Mutating a nanobody against a bacterial DUF503 protein

The target was a bacterial DUF503 domain-containing protein: MVVGVLKLRFRLFGVASLKEKRKVVKGIIGRIQTHFQAAAAETDLNDLHQSAEVGVTIVGNDARLINSRLDKIVDAVEAWGLAVITESEMEIIHL

The starting binder was a nanobody, numbered here sequentially rather than by an antibody scheme: QLQLVESGGGLVQAGGSMRLSCAASGTIFYSGRGWHRQAPGKQRELVAKIFRKNPDYDDSVKGRFTISRDNTKNTVYLQMNSLKVEDTAVYYCAAGRTLDGDYDYWGQGTQVTVSS

Co-folded model of the target and the binder:
Amino acid sequence: MVVGVLKLRFRLFGVASLKEKRKVVKGIIGRIQTHFQAAAAETDLNDLHQSAEVGVTIVGNDARLINSRLDKIVDAVEAWGLAVITESEMEIIHL
Amino acid sequence: QLQLVESGGGLVQAGGSMRLSCAASGTIFYSGRGWHRQAPGKQRELVAKIFRKNPDYDDSVKGRFTISRDNTKNTVYLQMNSLKVEDTAVYYCAAGRTLDGDYDYWGQGTQVTVSS
Repeated sequence: MVVGVLKLRFRLFGVASLKEKRKVVKGIIGRIQTHFQAAAAETDLNDLHQSAEVGVTIVGNDARLINSRLDKIVDAVEAWGLAVITESEMEIIHL
Repeated sequence: QLQLVESGGGLVQAGGSMRLSCAASGTIFYSGRGWHRQAPGKQRELVAKIFRKNPDYDDSVKGRFTISRDNTKNTVYLQMNSLKVEDTAVYYCAAGRTLDGDYDYWGQGTQVTVSS
């Protein structure tokens, strides 16, 4: 069993409130879930209105495919332009 | 845990080309990767960095050096063209998660010597 983990941190320019931030972050998470059928959630920085952390996971049996899918997720998030990615890391775990 | 191993260094004539490689071993794939160099008696300086697919270069190497990555091999490359004697240094690769070049892991270095 292979698990891919992606951790993204964002800067959200022009966001003045936690309500406004949560709308942006929920939009990003929802699109990840719909387009890639991946598990995604806000995992830290919940009380900051100009920053967010989103975790993404996928499970499979092919590490190269998981790597490629997580990379495509980050490409899509970057292309949506809803927030600026400031940190990114990925881990491939064999269980 | 991450280990970085540089390769591809050596002796080259001025005007020549050389490609350095930096293979990462371990389970973590950092989006931030970079190359630094240190000449004798000088401070280590940034040469090139890449965050995901977005490269950034020191002005002294723009147009001559190209950083690239292959995530299937967890490896980054530095293609060095039009080499000058002042490019002589030990070249270090680095890895971290941030776009600003704050690296957590460093390689042992590879010597590049450019002769006239």

The site comprised a target strand running from Ile85 to Ile92 and a helix bearing the acidic Asp71, Asp75 and Glu78. The binder's CDR1 and CDR3 loops formed backbone hydrogen bonds along the strand, while Arg52 and Lys53 of CDR2 made salt bridges to the helix. All structures were modeled rather than measured, so read every effect on binding as a prediction. Each candidate was made from, and compared with, the best design so far, called the incumbent.

The first candidate changed leucine 99 to arginine in CDR3. Leu99 had rested against target Thr86 and shared a backbone hydrogen bond with it. This binder was predicted to be a stronger hit than the start and became the incumbent. Arg99 kept the backbone bond, added a hydrogen bond to the backbone of target Ile85 and formed a salt bridge with Glu78. Its long, positive side chain probably helped by engaging strand and helix together.

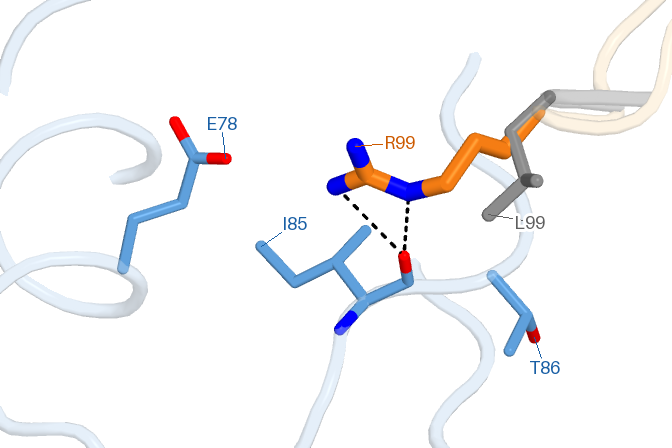
Leucine 99 to arginine, with the old side chain in gray, the new one in orange and target Glu78, Ile85 and Thr86 in blue. These views use one predicted model apiece and draw its polar contacts as dashes; the text counts only contacts that most of the models share.

Next came arginine 99 to isoleucine, at the residue now contacting target Glu78, Ile85 and Thr86. The candidate was expected to fall short of the incumbent in binding, so Arg99 stayed. It could not be placed reliably on the target, but a branched hydrocarbon cannot supply arginine's polar contacts, which may explain the loss.

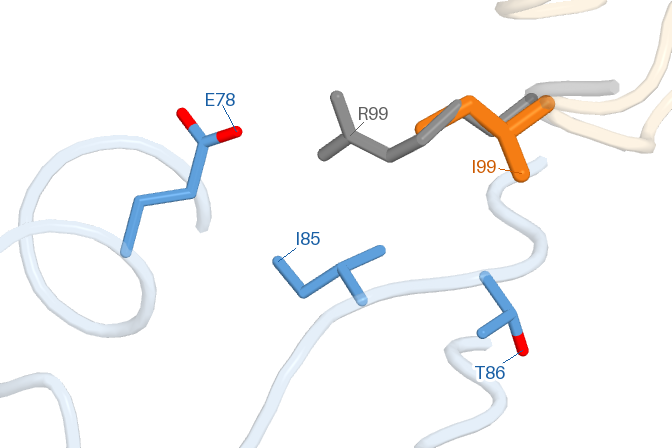
Arginine 99 to isoleucine, beside target Glu78, Ile85 and Thr86.

Another CDR3 mutation took arginine 97 to proline. Arg97 had made salt bridges with target Glu87 and Glu89 and a backbone bond with Ser88, while lying near the positive Lys7. Versus the incumbent, this was probably the stronger binder, and it was carried forward. Pro97 gave up the salt bridges but still touched Glu87 and bonded to Ser88. Its ring may have held the loop in a suitable shape, while also removing repulsion from Lys7.

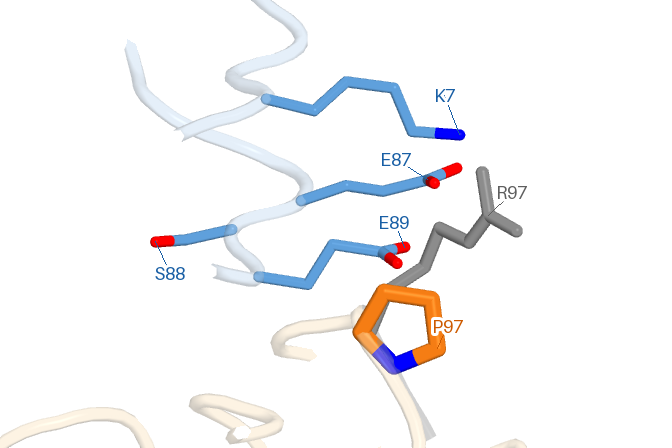
Arginine 97 to proline, with target Lys7, Glu87, Ser88 and Glu89.

In CDR1, threonine 27 to valine altered a residue that hydrogen-bonded to target Glu91 and paired with the backbone of Ile92. Predicted affinity decreased sharply as a result, and Thr27 was kept. No dependable bound structure emerged. Valine is close to threonine in shape but has a methyl in place of the hydroxyl, suggesting that the bond to Glu91 mattered.

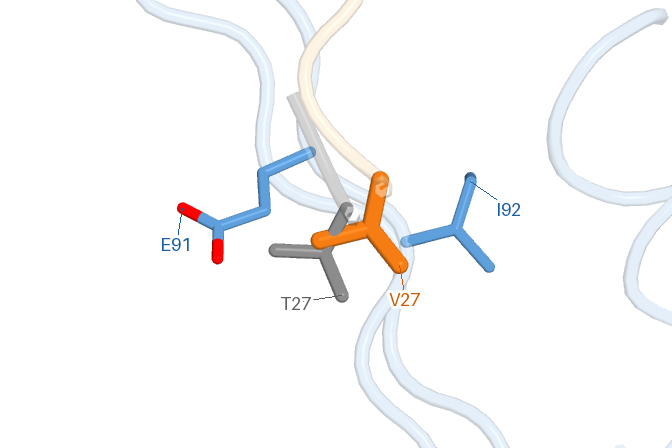
Threonine 27 to valine, near target Glu91 and Ile92.

Proline 97 to leucine replaced the residue lying against target Glu87 and bonded to the Ser88 backbone. In the model, the candidate performed far worse than the incumbent and was set aside. Its position on the target was uncertain. Leucine is also uncharged, so proline's advantage probably went beyond relieving repulsion, to its compactness or rigidity.

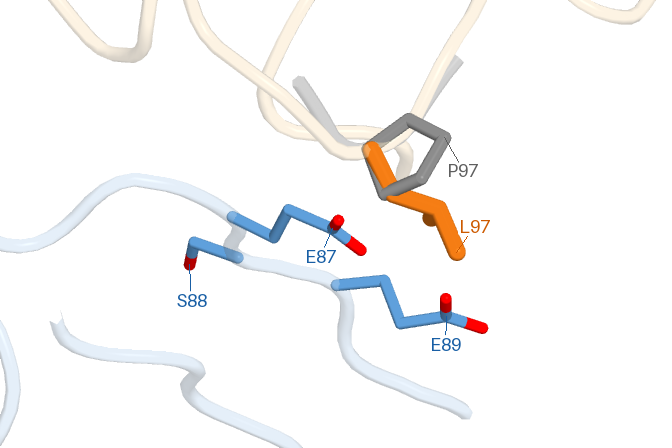
Proline 97 to leucine, overlaid on the earlier design's pose, with target Glu87, Ser88 and Glu89.

Arginine 99 to histidine returned to the link with target Glu78, Ile85 and Thr86. With this mutation, computed affinity slipped, and the incumbent stood. His99 touched Thr86 and kept the backbone bond, much as leucine had, but lost the other partners. Shorter and mostly neutral, histidine probably lacked both the reach and the charge to engage Glu78.

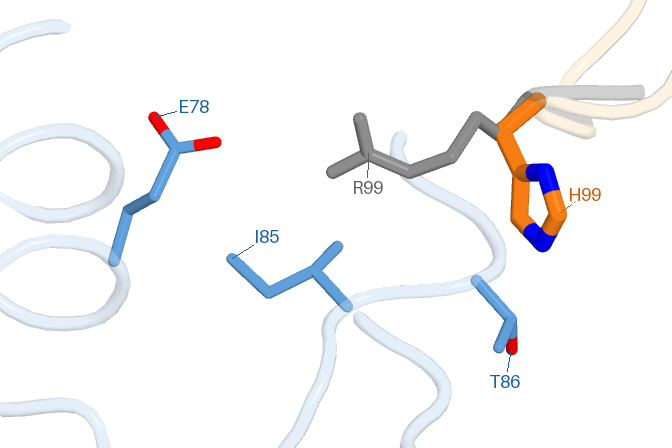
Arginine 99 to histidine, alongside target Glu78, Ile85 and Thr86.

The next candidate changed phenylalanine 29 to aspartate in CDR1. Phe29 had covered target Met90 and Ile92 and paired with the Met90 backbone. This binder was predicted to be a much weaker hit and was dropped. The nanobody shifted, leaving Asp29 only grazing target Arg64 and Asn67. Binder Thr27 lost its hold on Glu91, and binder Ser31 lost a hydrogen bond to the Ser88 backbone. A small, charged group was probably a poor match for the hydrophobic patch.

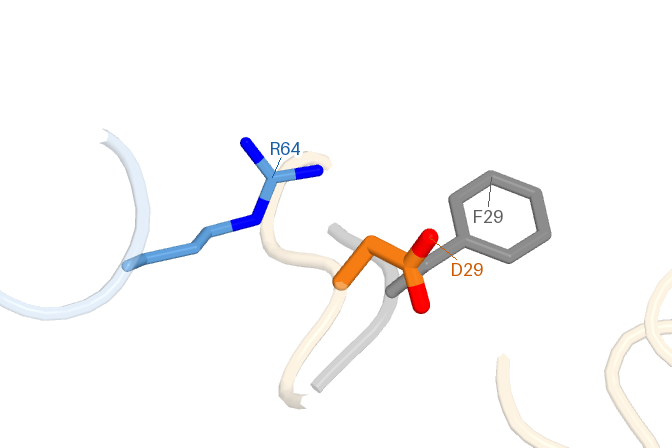
Phenylalanine 29 to aspartate, with the old binder overlaid on the new pose and target Arg64 drawn.

Serine 31 to isoleucine altered a CDR1 residue that hydrogen-bonded to both the backbone and side chain of target Ser88. The candidate was expected to fall far short of the incumbent, so Ser31 remained. There was no trustworthy complex to inspect, but isoleucine lacks a hydroxyl and its branched bulk may have crowded the closely paired backbones.

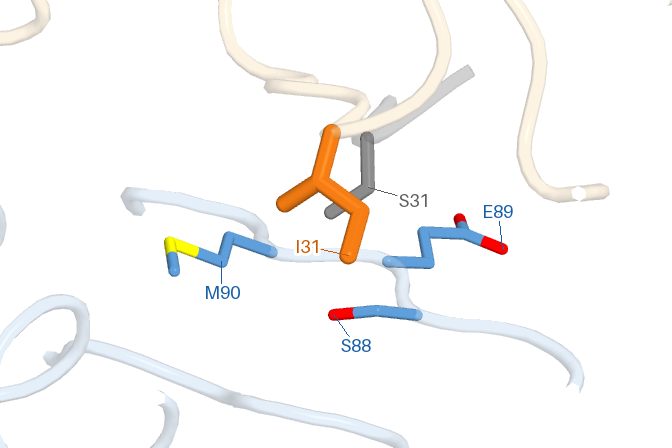
Serine 31 to isoleucine, with target Ser88, Glu89 and Met90.

Phenylalanine 29 to tyrosine and threonine 98 to serine were made together. Phe29 had lain on target Met90 and Ile92, and Thr98, in CDR3, against Glu87. This candidate was probably a stronger binder than the incumbent, and both mutations were carried forward. Tyr29 preserved phenylalanine's contacts, Ser98 only brushed target Thr86 and Glu87, and binder Arg99 now settled against Thr86. A smaller neighbor may have given Arg99 room, but neither mutation could be credited separately.

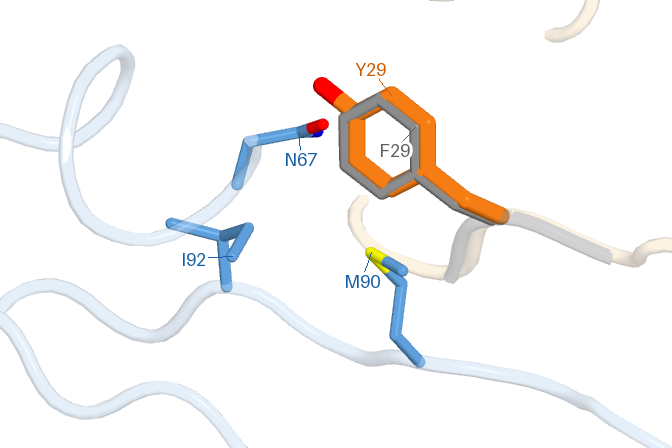
Phenylalanine 29 to tyrosine, near target Asn67, Met90 and Ile92.

Serine 31 to tyrosine revisited the hydrogen-bonding partner of target Ser88. The candidate was predicted to perform far worse than the incumbent and was discarded. Tyr31 kept the backbone pairing, touched target Val74 and Met90, and hydrogen-bonded to Asp71, while binder Arg52 gained packing against Asp75. However, serine's side-chain bonds disappeared, as did the salt bridge from binder Lys53 to Asp71. The new contacts apparently could not make up for those displaced.

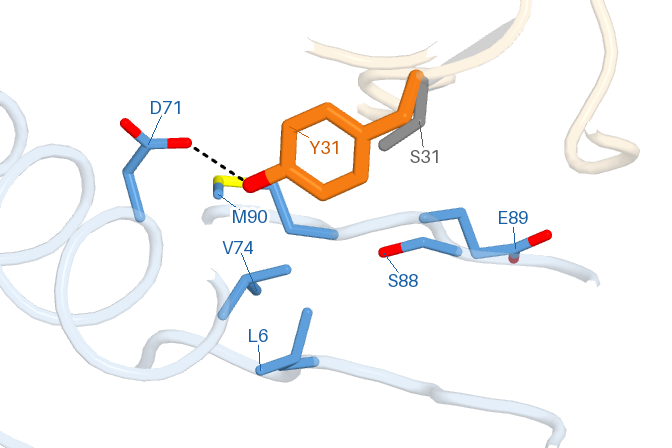
Serine 31 to tyrosine, among target Leu6, Asp71, Val74, Ser88, Glu89 and Met90.

In CDR2, asparagine 54 to histidine changed a residue that by then made only marginal contact with target Glu78. Modeled affinity was roughly preserved, and the incumbent kept Asn54. His54 leaned on Glu78 and hydrogen-bonded to it. The contacts did not explain why this brought no clear gain.

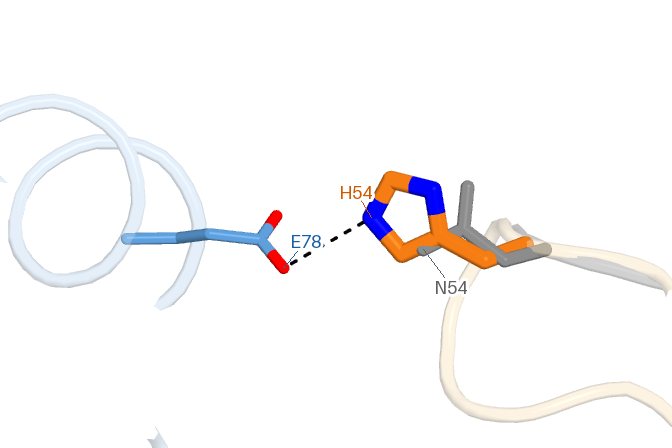
Asparagine 54 to histidine, beside target Glu78.

Another candidate combined tyrosine 29 to phenylalanine with phenylalanine 51 to aspartate. Tyr29 had covered target Met90 and Ile92, while Phe51, in CDR2, had pressed against Ile85, Glu87 and Ser88. The prediction was a much weaker hit, and neither mutation was kept. No binding arrangement could be assigned with confidence. Since Phe29 had served in earlier incumbents, suspicion fell on Asp51, which would remove a ring and put negative charge near Glu87, although it was not tested alone.

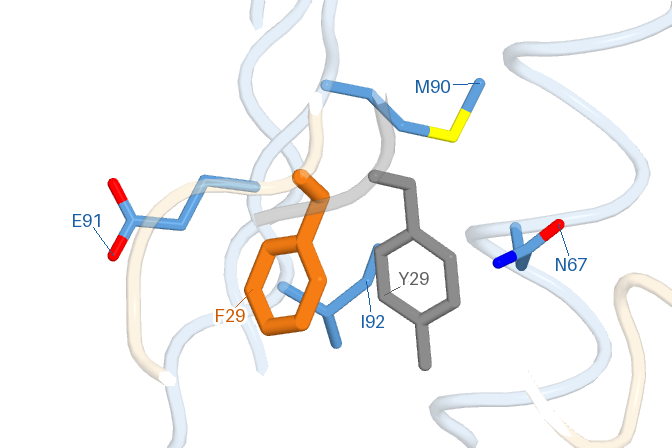
Tyrosine 29 to phenylalanine, overlaid on the earlier design's pose, with target Asn67, Met90, Glu91 and Ile92.

Tyrosine 29 to tryptophan enlarged the ring over target Met90 and Ile92. The candidate was expected to roughly equal the incumbent in binding, and Tyr29 stayed. Trp29 touched the same residues and retained the backbone bond to Met90. The patch seemed to accept different aromatic rings without rewarding extra size.

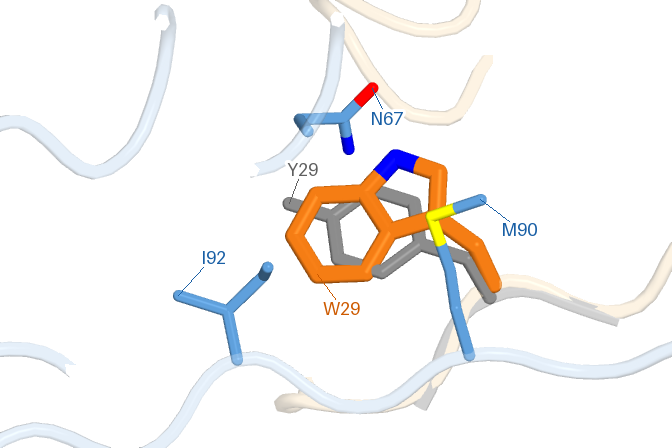
Tyrosine 29 to tryptophan, with target Asn67, Met90 and Ile92.

Proline 97 to lysine again changed the residue contacting target Glu87 and Ser88. Versus the incumbent, this was probably a far weaker binder, and proline was retained. Lys97 kept the backbone bond, formed a salt bridge with Glu87 and touched Glu89, but sat near target Lys7. As with arginine, repulsion and a looser backbone may have outweighed the attraction to the acids.

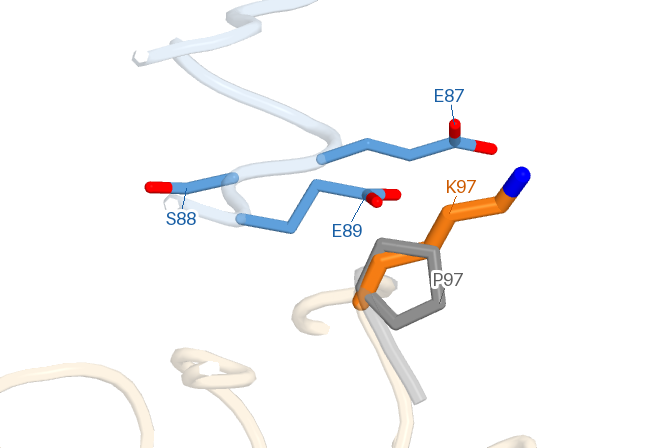
Proline 97 to lysine, alongside target Glu87, Ser88 and Glu89.

Phenylalanine 51 to tyrosine was then paired with proline 97 to alanine. Both old residues had contacted target Glu87 and Ser88, and Phe51 also met Ile85. Computed affinity decreased steeply, leaving the incumbent in place. Tyr51 only skimmed its former partners, whereas Ala97 reproduced proline's contacts. Looser aromatic packing, a more flexible CDR3 or both could have been responsible.

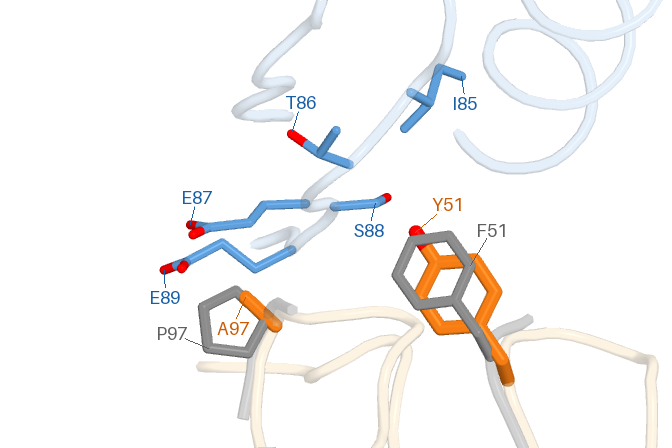
Proline 97 to alanine and phenylalanine 51 to tyrosine, with target Ile85 through Glu89.

Phenylalanine 51 to proline exchanged the ring resting on target Ile85, Glu87 and Ser88. In the model, this candidate performed far worse than the incumbent and was not kept. Its placement was unresolved. Proline probably could not cover the same surface and may also have distorted CDR2.

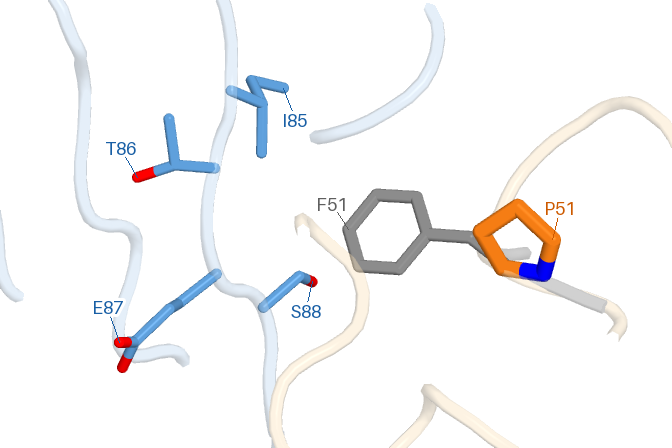
Phenylalanine 51 to proline, overlaid on the earlier design's pose, with target Ile85 through Ser88.

Threonine 27 to alanine came together with arginine 99 to tyrosine. Thr27 had bonded to target Glu91 and Ile92, and Arg99 to Glu78, Ile85 and Thr86. With these mutations, predicted affinity fell, and the incumbent remained. Both positions kept their backbone pairing, but Ala27 lost the hydrogen bond to Glu91 and Tyr99 lost the links to Glu78 and Ile85. Either loss may have contributed.

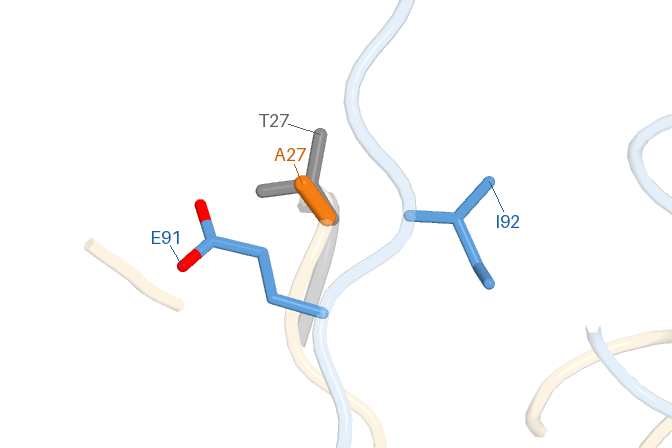
Threonine 27 to alanine, beside target Glu91 and Ile92.

Tyrosine 29 to arginine was combined with phenylalanine 51 to tyrosine. Tyr29 had lain over target Met90 and Ile92, and Phe51 against Ile85, Glu87 and Ser88. This binder was predicted to be a weaker hit and was passed over. Arg29 held on to Met90 and gained a salt bridge with target Asp71 but left Ile92, while Tyr51 made only glancing contact. Binder Thr27 lost its backbone bond to Ile92, and binder Arg52 and Lys53 lost their bridges to Glu78 and Asp71, respectively. These losses probably outweighed the new bridge, though each mutation's share was unclear.

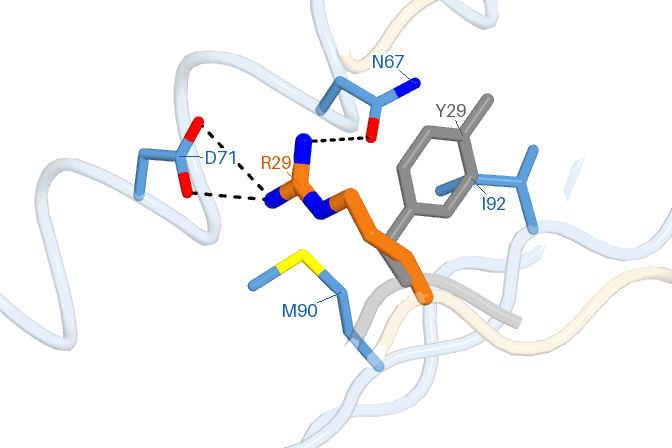
Tyrosine 29 to arginine, among target Asn67, Asp71, Met90 and Ile92.

The best design overall carried phenylalanine 29 to tyrosine, arginine 97 to proline, threonine 98 to serine and leucine 99 to arginine. Its interface was modeled with confidence, and it was predicted to bind far better than the start.

Its sequence was: QLQLVESGGGLVQAGGSMRLSCAASGTIYYSGRGWHRQAPGKQRELVAKIFRKNPDYDDSVKGRFTISRDNTKNTVYLQMNSLKVEDTAVYYCAAGPSRDGDYDYWGQGTQVTVSS

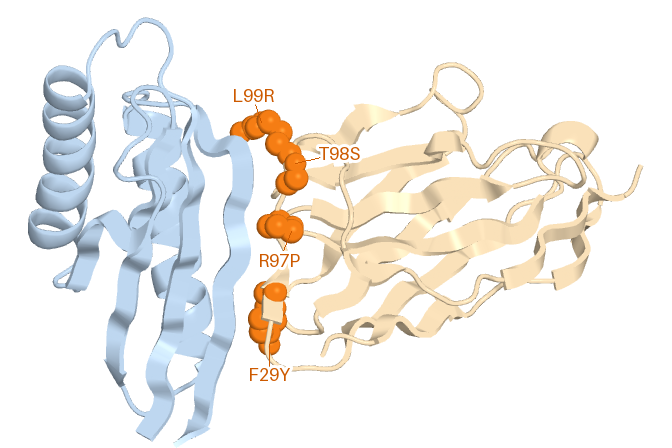
The whole final complex, with the target in pale blue, the binder in pale orange and side chains that differ from the start as orange spheres.

The predictions favored a binder that followed the target's strand, with backbone hydrogen bonds from binder positions 27, 29, 31, 97 and 99. They preferred small hydroxyl side chains at 27 and 31, facing target Glu91 and Ser88, an aromatic ring at 29 over Met90 and Ile92, and phenylalanine at 51 against Ile85, Glu87 and Ser88. In CDR3 they favored compact, rigid proline at 97 and arginine at 99, which joined binder Arg52 and Lys53 in offering positive charge to the acidic helix. Position 54 accepted either asparagine or histidine. The predictions argued against aspartate in place of either aromatic ring, proline at 51, loss of the hydroxyl at 27, bulk at 31, long or positive side chains at 97, and residues at 99 unable to pair with target Glu78.